# Designing a nanobody against Eurotiales profilin

The target was profilin from Eurotiales.

Target sequence: MSWDGYLSQHIVGSGHVDKAIIIDQTGQAIWGKSSETQLSPEEMNKIAFAFNDSSNAEKEGITVEGRKYFFSKIDELDNIPVLHCAKGKEGIIAAKCSQSILVSHYPESSPVGTAIDFIQGQAKHLIANSL

Starting nanobody, numbered sequentially along the chain: QVQLQESGGGLVQAGGSLRLSCAASGSIYRPVLMGWYRQAPGKQRELVAHSTDNGGTTYADSVKGRFTISRDNAKNTVYLQMNSLKPEDTAVYYCNAAEIDEGFDIRAYWGQGTQVTVSS

All structures and outcomes described here were predicted by computation, and none has been tested experimentally.

## 1. Candidate p.Thr58Ala

The swap p.Thr58Ala left predicted binding about the same, and the starting design remained the running best. In CDR2, alanine rested against the target's Asp24 as threonine had, suggesting that this contact needed no hydroxyl. Elsewhere, the binder's Leu47 reached target Gln99 and its His50 gained a hydrogen bond to target Trp31. The binder's Asp53 lost its contact with target Ser2 and its hydrogen bond to the target's Trp3 backbone.

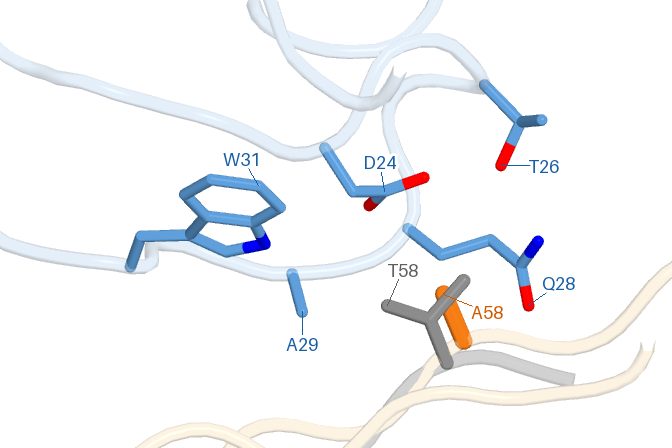
The swap p.Thr58Ala near target Asp24, Gln28 and Trp31, with the old side chain gray, the new one orange and target residues blue. These views use one predicted model apiece and draw its polar contacts as dashes; a bond that most other predictions lack is treated as absent in the text.

## 2. Candidate p.Val32Ile/p.Thr57Ala/p.Arg107Glu

With p.Val32Ile/p.Thr57Ala/p.Arg107Glu, predicted binding was weaker than for the running best. Ile32 in CDR1 kept valine's contacts with target Ser2 and Trp3, including the main-chain hydrogen bond to Trp3. Positions 57 and 107 only grazed target Ala29 and Asn129, respectively, before and after. However, the binder's Asp53 lost its bond to Trp3, and its Ala108 no longer lay against Asn129. Extra bulk at 32 or the charge reversal at 107 may have disturbed the fit, but neither was tested alone.

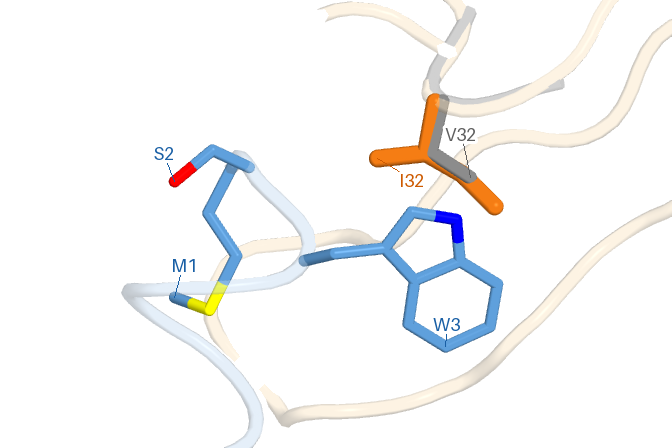
The swap p.Val32Ile beside target Met1, Ser2 and Trp3.

## 3. Candidate p.Asn54Leu/p.Ile100Trp/p.Ile106Trp

Predicted binding was far weaker for p.Asn54Leu/p.Ile100Trp/p.Ile106Trp, which was set aside. The nanobody could not be placed reliably, so only the old contacts were informative. Asn54 had hydrogen-bonded to the target's Trp31 backbone, which a leucine side chain cannot do. In CDR3, Ile100 had nestled among target Met1, Trp3 and Tyr6, while Ile106 lay against Tyr6, Leu126 and Asn129. Tryptophans may have been too bulky for this helical surface.

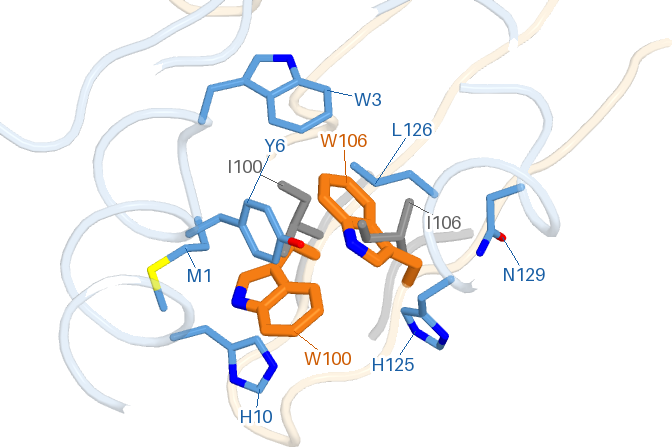
The swaps p.Ile106Trp and p.Ile100Trp among target Met1, Trp3, Tyr6, Leu126 and Asn129.

## 4. Candidate p.His50Trp

The swap p.His50Trp weakened predicted binding and was not kept. Histidine at this CDR2 position had contacted target Gln99, and the larger ring also reached Trp31 and Leu131. Meanwhile, the binder's Asp53 let go of target Ser2 and Trp3. Tryptophan may have nudged the loop out of place, although the same losses had come without a net cost in candidate 1.

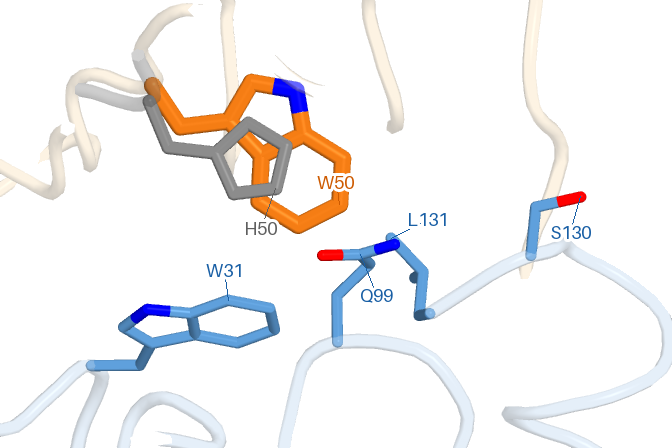
The swap p.His50Trp near target Trp31, Gln99 and Leu131.

## 5. Candidate p.Ile100Trp

On its own, p.Ile100Trp made predicted binding far weaker, leaving the running best unchanged. No dependable arrangement of the complex emerged. Isoleucine had fitted against target Met1, Trp3 and Tyr6 while its main chain hydrogen-bonded to that of Met1, and an indole ring probably could not fit the same space. This swap could have accounted for the result of candidate 3, although that did not clear the other swaps there.

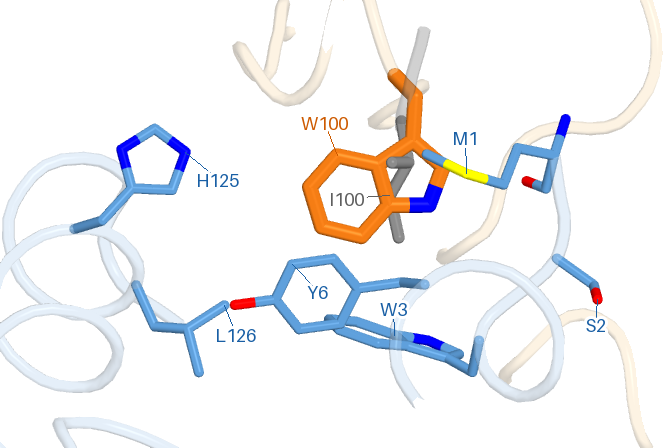
The swap p.Ile100Trp beside target Met1, Trp3 and Tyr6.

## 6. Candidate p.Ile100Phe

Far weaker predicted binding followed p.Ile100Phe, and isoleucine was retained. Phenylalanine touched target Met1, Ser2, Trp3 and Tyr6, but the backbone hydrogen bond with Met1 disappeared. The binder's Ile106 lost target Tyr6 and picked up Leu131, its Ala108 lost its packing against Asn129, and its Leu47 reached Gln99. Together with the tryptophan result, this suggested that an aromatic ring at 100 prevented CDR3 from seating properly.

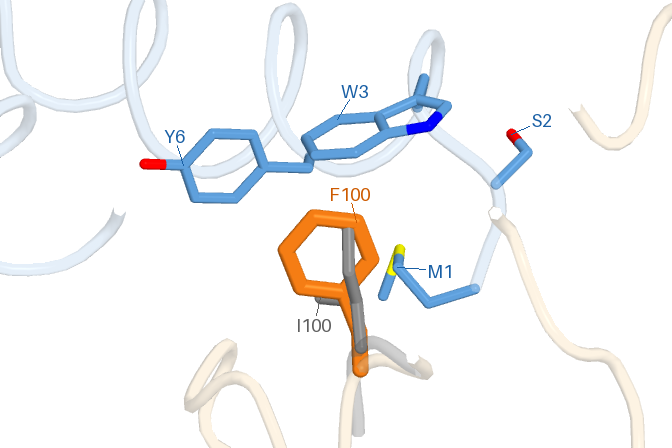
The swap p.Ile100Phe beside target Met1, Ser2, Trp3 and Tyr6.

## 7. Candidate p.Glu99Ile

Predicted binding was stronger with p.Glu99Ile, which became the running best. Neither side chain at this CDR3 position made lasting contact with the target, and the binder's Ile106 actually lost its packing against target Leu126 and Asn129. The contacts therefore did not explain the gain. Possibly the beta-branched isoleucine steadied the loop beside Ile100, or removing a negative charge helped.

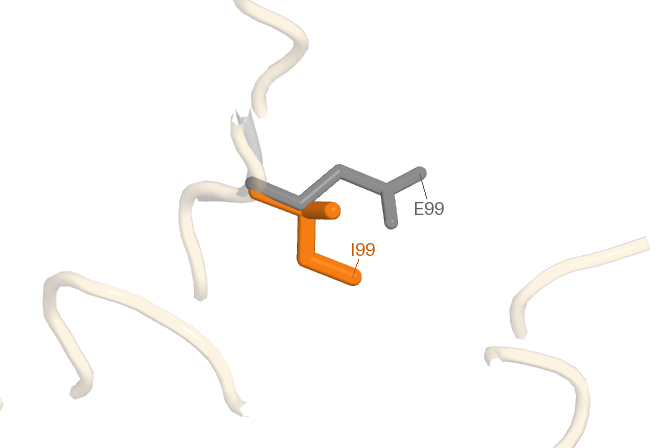
The swap p.Glu99Ile, with no target residue close enough to be drawn.

## 8. Candidate p.Tyr29Asp/p.Asn54Asp/p.Thr58Ser

The combination p.Tyr29Asp/p.Asn54Asp/p.Thr58Ser gave weaker predicted binding and was dropped. In the running best, Asn54 hydrogen-bonded to the backbones of target Ile30 and Trp31, whereas aspartate, which lacks the amide donor, merely brushed Trp31. Asp29 in CDR1 lost tyrosine's faint contact with target Met1, and Ser58 stayed against target Asp24. The binder's Asp53 lost its bond to Trp3, while its Ile106 regained packing with Asn129. Adjacent negative charges at 53 and 54 may have unsettled CDR2, though no swap was isolated.

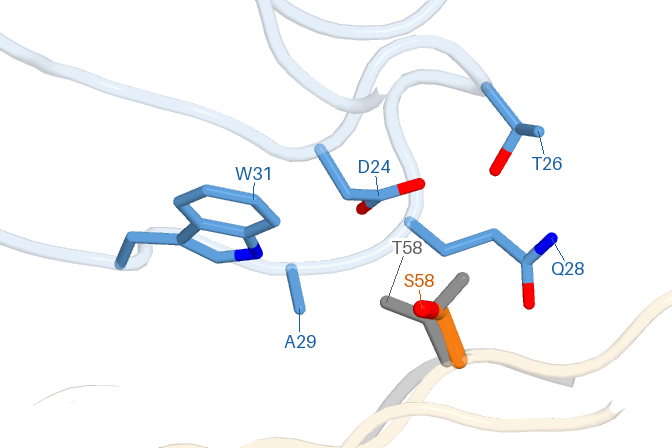
The swap p.Thr58Ser near target Asp24, Gln28 and Trp31.

## 9. Candidate p.Asp53Ile/p.Asn54Ile/p.Tyr59Leu

For p.Asp53Ile/p.Asn54Ile/p.Tyr59Leu, predicted binding was weaker than for the running best. The isoleucines could not reproduce the side-chain hydrogen bonds from Asp53 to the target's Trp3 backbone or from Asn54 to its Ile30 and Trp31 backbones. The binder's Val32 also lost its bond to Trp3. Leu59 kept tyrosine's hydrogen bond to target Gln28, which was made through the binder's main chain. Placing hydrophobic groups against polar backbone atoms seemed the likeliest cost.

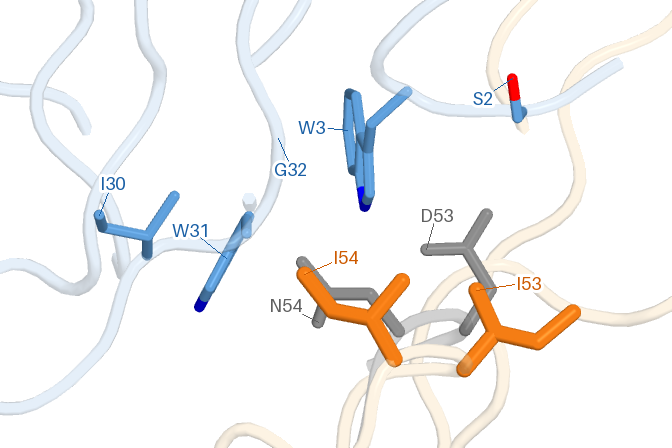
The swaps p.Asn54Ile and p.Asp53Ile near target Trp3, Ile30 and Trp31.

## 10. Candidate p.Asp53Glu/p.Asn54Gly/p.Ala108Ser

Little changed in predicted binding with p.Asp53Glu/p.Asn54Gly/p.Ala108Ser, so the running best stood. Glu53 preserved the bond to the target's Trp3 backbone and also reached Ser2. Ser108 in CDR3 kept alanine's contacts with target Asn129 and added a hydrogen bond to its backbone. Gly54 gave up the bonds to target Ile30 and Trp31, so these were either dispensable or offset by the gains.

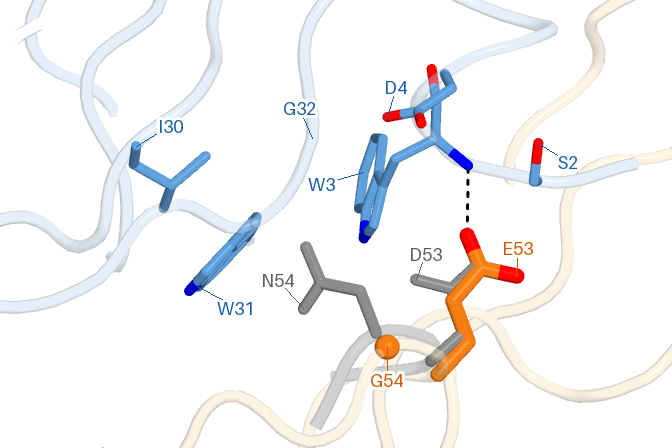
The swaps p.Asp53Glu and p.Asn54Gly near target Ser2, Trp3, Ile30 and Trp31.

## 11. Candidate p.Gly56Leu

Introducing p.Gly56Leu led to weaker predicted binding, and glycine stayed. Glycine in this CDR2 turn had only skimmed target Ala29, whereas leucine settled against Trp31. In exchange, the binder's Val32 and Asp53 lost their hydrogen bonds to target Trp3, and framework Tyr37 lost target Gln99. The turn may have needed glycine's flexibility, or the added bulk may have tilted the nanobody.

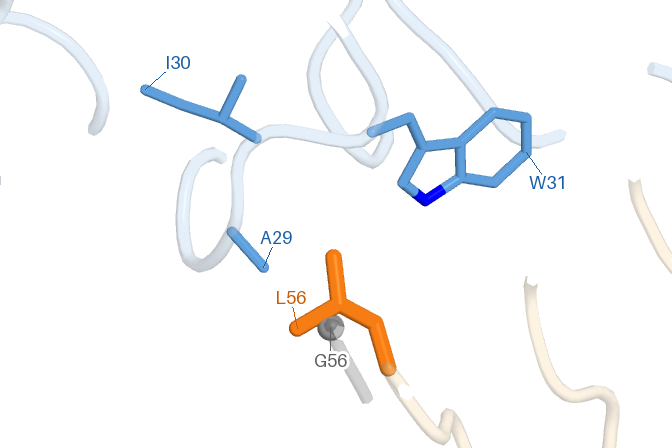
The swap p.Gly56Leu beside target Ala29, Ile30 and Trp31.

## 12. Candidate p.Val32Leu/p.Tyr59Leu/p.Phe104Thr

Under p.Val32Leu/p.Tyr59Leu/p.Phe104Thr, predicted binding became far weaker, and none of the swaps was kept. Phe104 in CDR3 had spread across target Met1, Tyr6, Gln9 and His10, but threonine reached only His10. The binder's Ile100 lost its backbone bond with Met1 and its contact with Trp3. Leu32 preserved valine's contacts, while Leu59 lost the bond to target Gln28 and Thr58 left target Asp24. Removing the broad aromatic face at 104 was a plausible cause, though it was not tested separately.

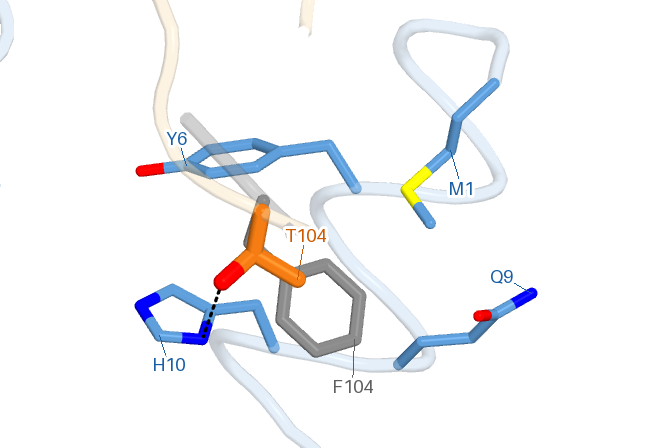
The swap p.Phe104Thr beside target Met1, Tyr6, Gln9 and His10.

## 13. Candidate p.Val32Trp/p.Leu33Trp/p.Ala108Leu

The swaps p.Val32Trp/p.Leu33Trp/p.Ala108Leu produced far weaker predicted binding and were discarded. The nanobody's position on the target became uncertain. Previously, Val32 had sat against target Ser2 and Trp3, Leu33 against Trp31, and Ala108 against Asn129. Each swap enlarged a side chain already touching the target, so crowding was likely, but its source could not be located.

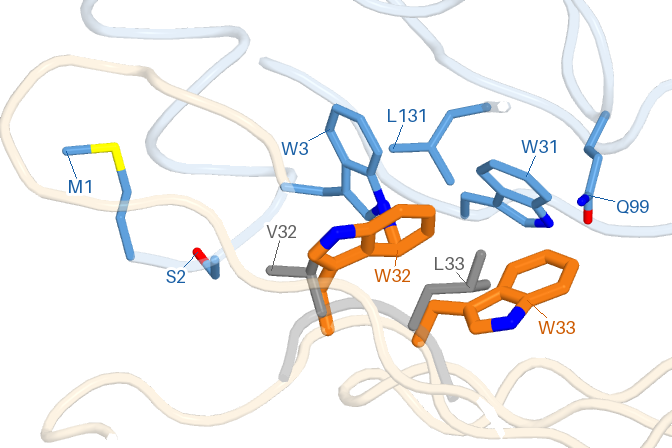
The swaps p.Val32Trp and p.Leu33Trp near target Ser2, Trp3 and Trp31.

## 14. Candidate p.Thr52Ile/p.Glu102Asp/p.Arg107Thr

With p.Thr52Ile/p.Glu102Asp/p.Arg107Thr, predicted binding grew stronger, and these swaps joined Ile99 in the running best. Ile52 in CDR2 lay against target Trp31 as threonine had, now offering a wholly nonpolar surface to the ring. In CDR3, positions 102 and 107 remained at the fringe of target Met1 and Asn129, respectively. Better hydrophobic packing at 52 was a reasonable inference, but the contacts were essentially unchanged and the credit belonged to the set.

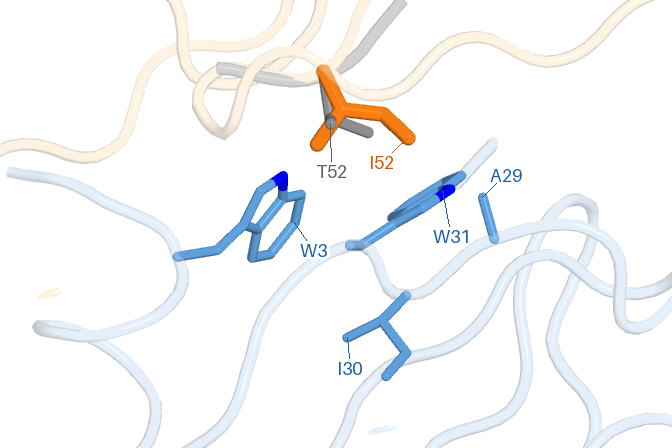
The swap p.Thr52Ile near target Trp3, Ala29, Ile30 and Trp31.

## 15. Candidate p.Pro31Phe/p.Asp105Arg/p.Ala108Ser

Predicted binding held roughly level with p.Pro31Phe/p.Asp105Arg/p.Ala108Ser, and the running best was kept. Position 31 in CDR1 stayed clear of the target, and position 105 in CDR3 only grazed target His125 with either charge. Ser108 again added a hydrogen bond to the target's Asn129 backbone. The binder's Lys64 gained a bond to target Gln28, and its Ile106 gained packing with Leu126 and Asn129. These additions brought no net benefit, perhaps because exposed hydrogen bonds largely replace bonds to water.

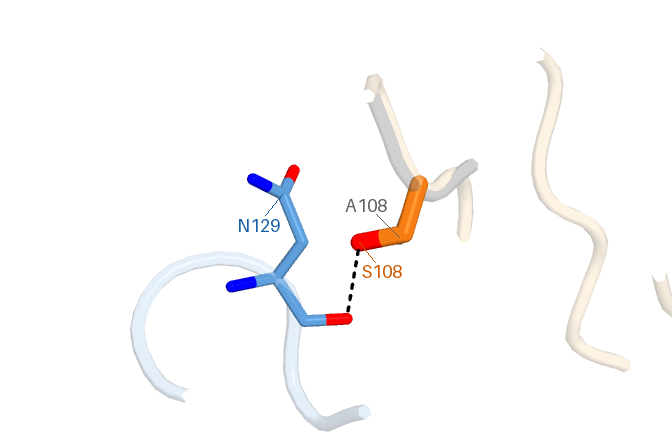
The swap p.Ala108Ser beside target Asn129.

## 16. Candidate p.Asn54Thr/p.Thr58Pro/p.Tyr59Phe

Weaker predicted binding came with p.Asn54Thr/p.Thr58Pro/p.Tyr59Phe, which was not adopted. Thr54 kept the bonds to the target's Ile30 and Trp31 backbones, Pro58 still touched target Asp24 and Gln28, and Phe59 retained the main-chain bond to Gln28. The contacts offered no explanation, although proline may have strained the binder's backbone.

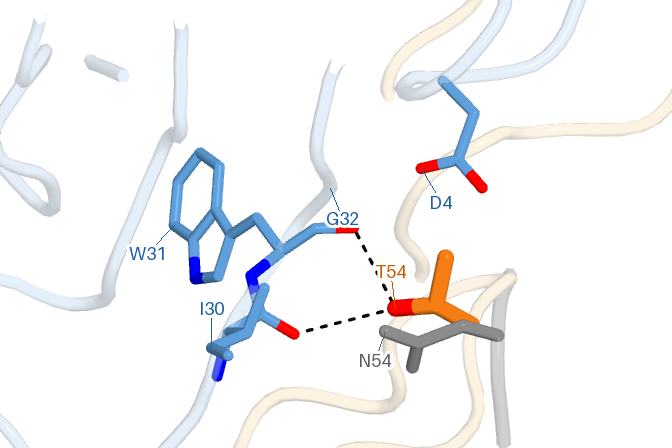
The swap p.Asn54Thr near target Asp4, Ile30 and Trp31.

## What this profilin wants from a binder

The best design overall was candidate 14, carrying p.Thr52Ile/p.Glu99Ile/p.Glu102Asp/p.Arg107Thr. Its predicted binding was far stronger than that of the starting design, and its interface was modelled with confidence.

Final sequence: QVQLQESGGGLVQAGGSLRLSCAASGSIYRPVLMGWYRQAPGKQRELVAHSIDNGGTTYADSVKGRFTISRDNAKNTVYLQMNSLKPEDTAVYYCNAAIIDDGFDITAYWGQGTQVTVSS

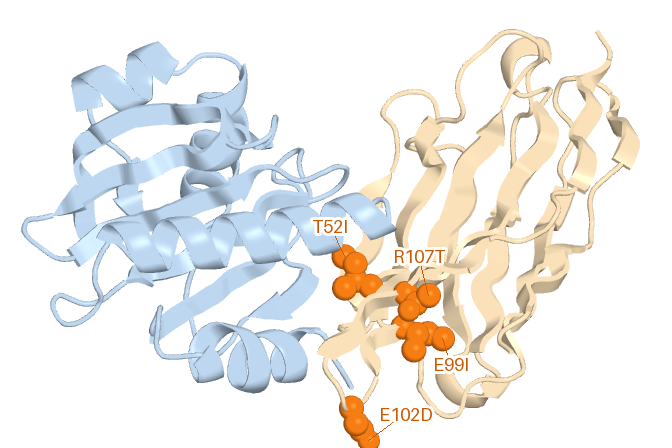
The final complex, with the target pale blue, the binder pale orange and side chains that differ from the start shown as orange spheres.

The predictions favored a close hydrophobic fit between CDR3 and the target's terminal regions. Ile100 sat against target Met1, Trp3 and Tyr6, and Phe104 covered Met1, Tyr6, Gln9 and His10. Ile106 met Trp3, Tyr6 and His125, with main-chain bonds to His125 and Asn129. Small residues suited the C-terminal end, with Ala98 against target Leu131 and alanine or serine at 108 against Asn129. Just off the interface, isoleucine at 99 was preferred to glutamate.

In CDR1 and CDR2, the favored design set Val32 against target Ser2 and Trp3, and surrounded target Trp31 with Leu33, His50 and Ile52. Aspartate or glutamate at 53 could bond to the Trp3 backbone, while Asn54 served the backbones of Ile30 and Trp31, though it appeared replaceable in one combination. Thr58 and the main chain of Tyr59 held the edge at target Asp24 and Gln28.

The predictions argued most clearly against aromatic rings at 100, tryptophan at 50 and leucine in place of Gly56. Combined swaps also cautioned against shrinking Phe104, making 53 and 54 hydrophobic, or enlarging 32, 33 and 108 together. Overall, they favored preserving the existing fit and backbone hydrogen bonds over adding bulk to reach more of the target.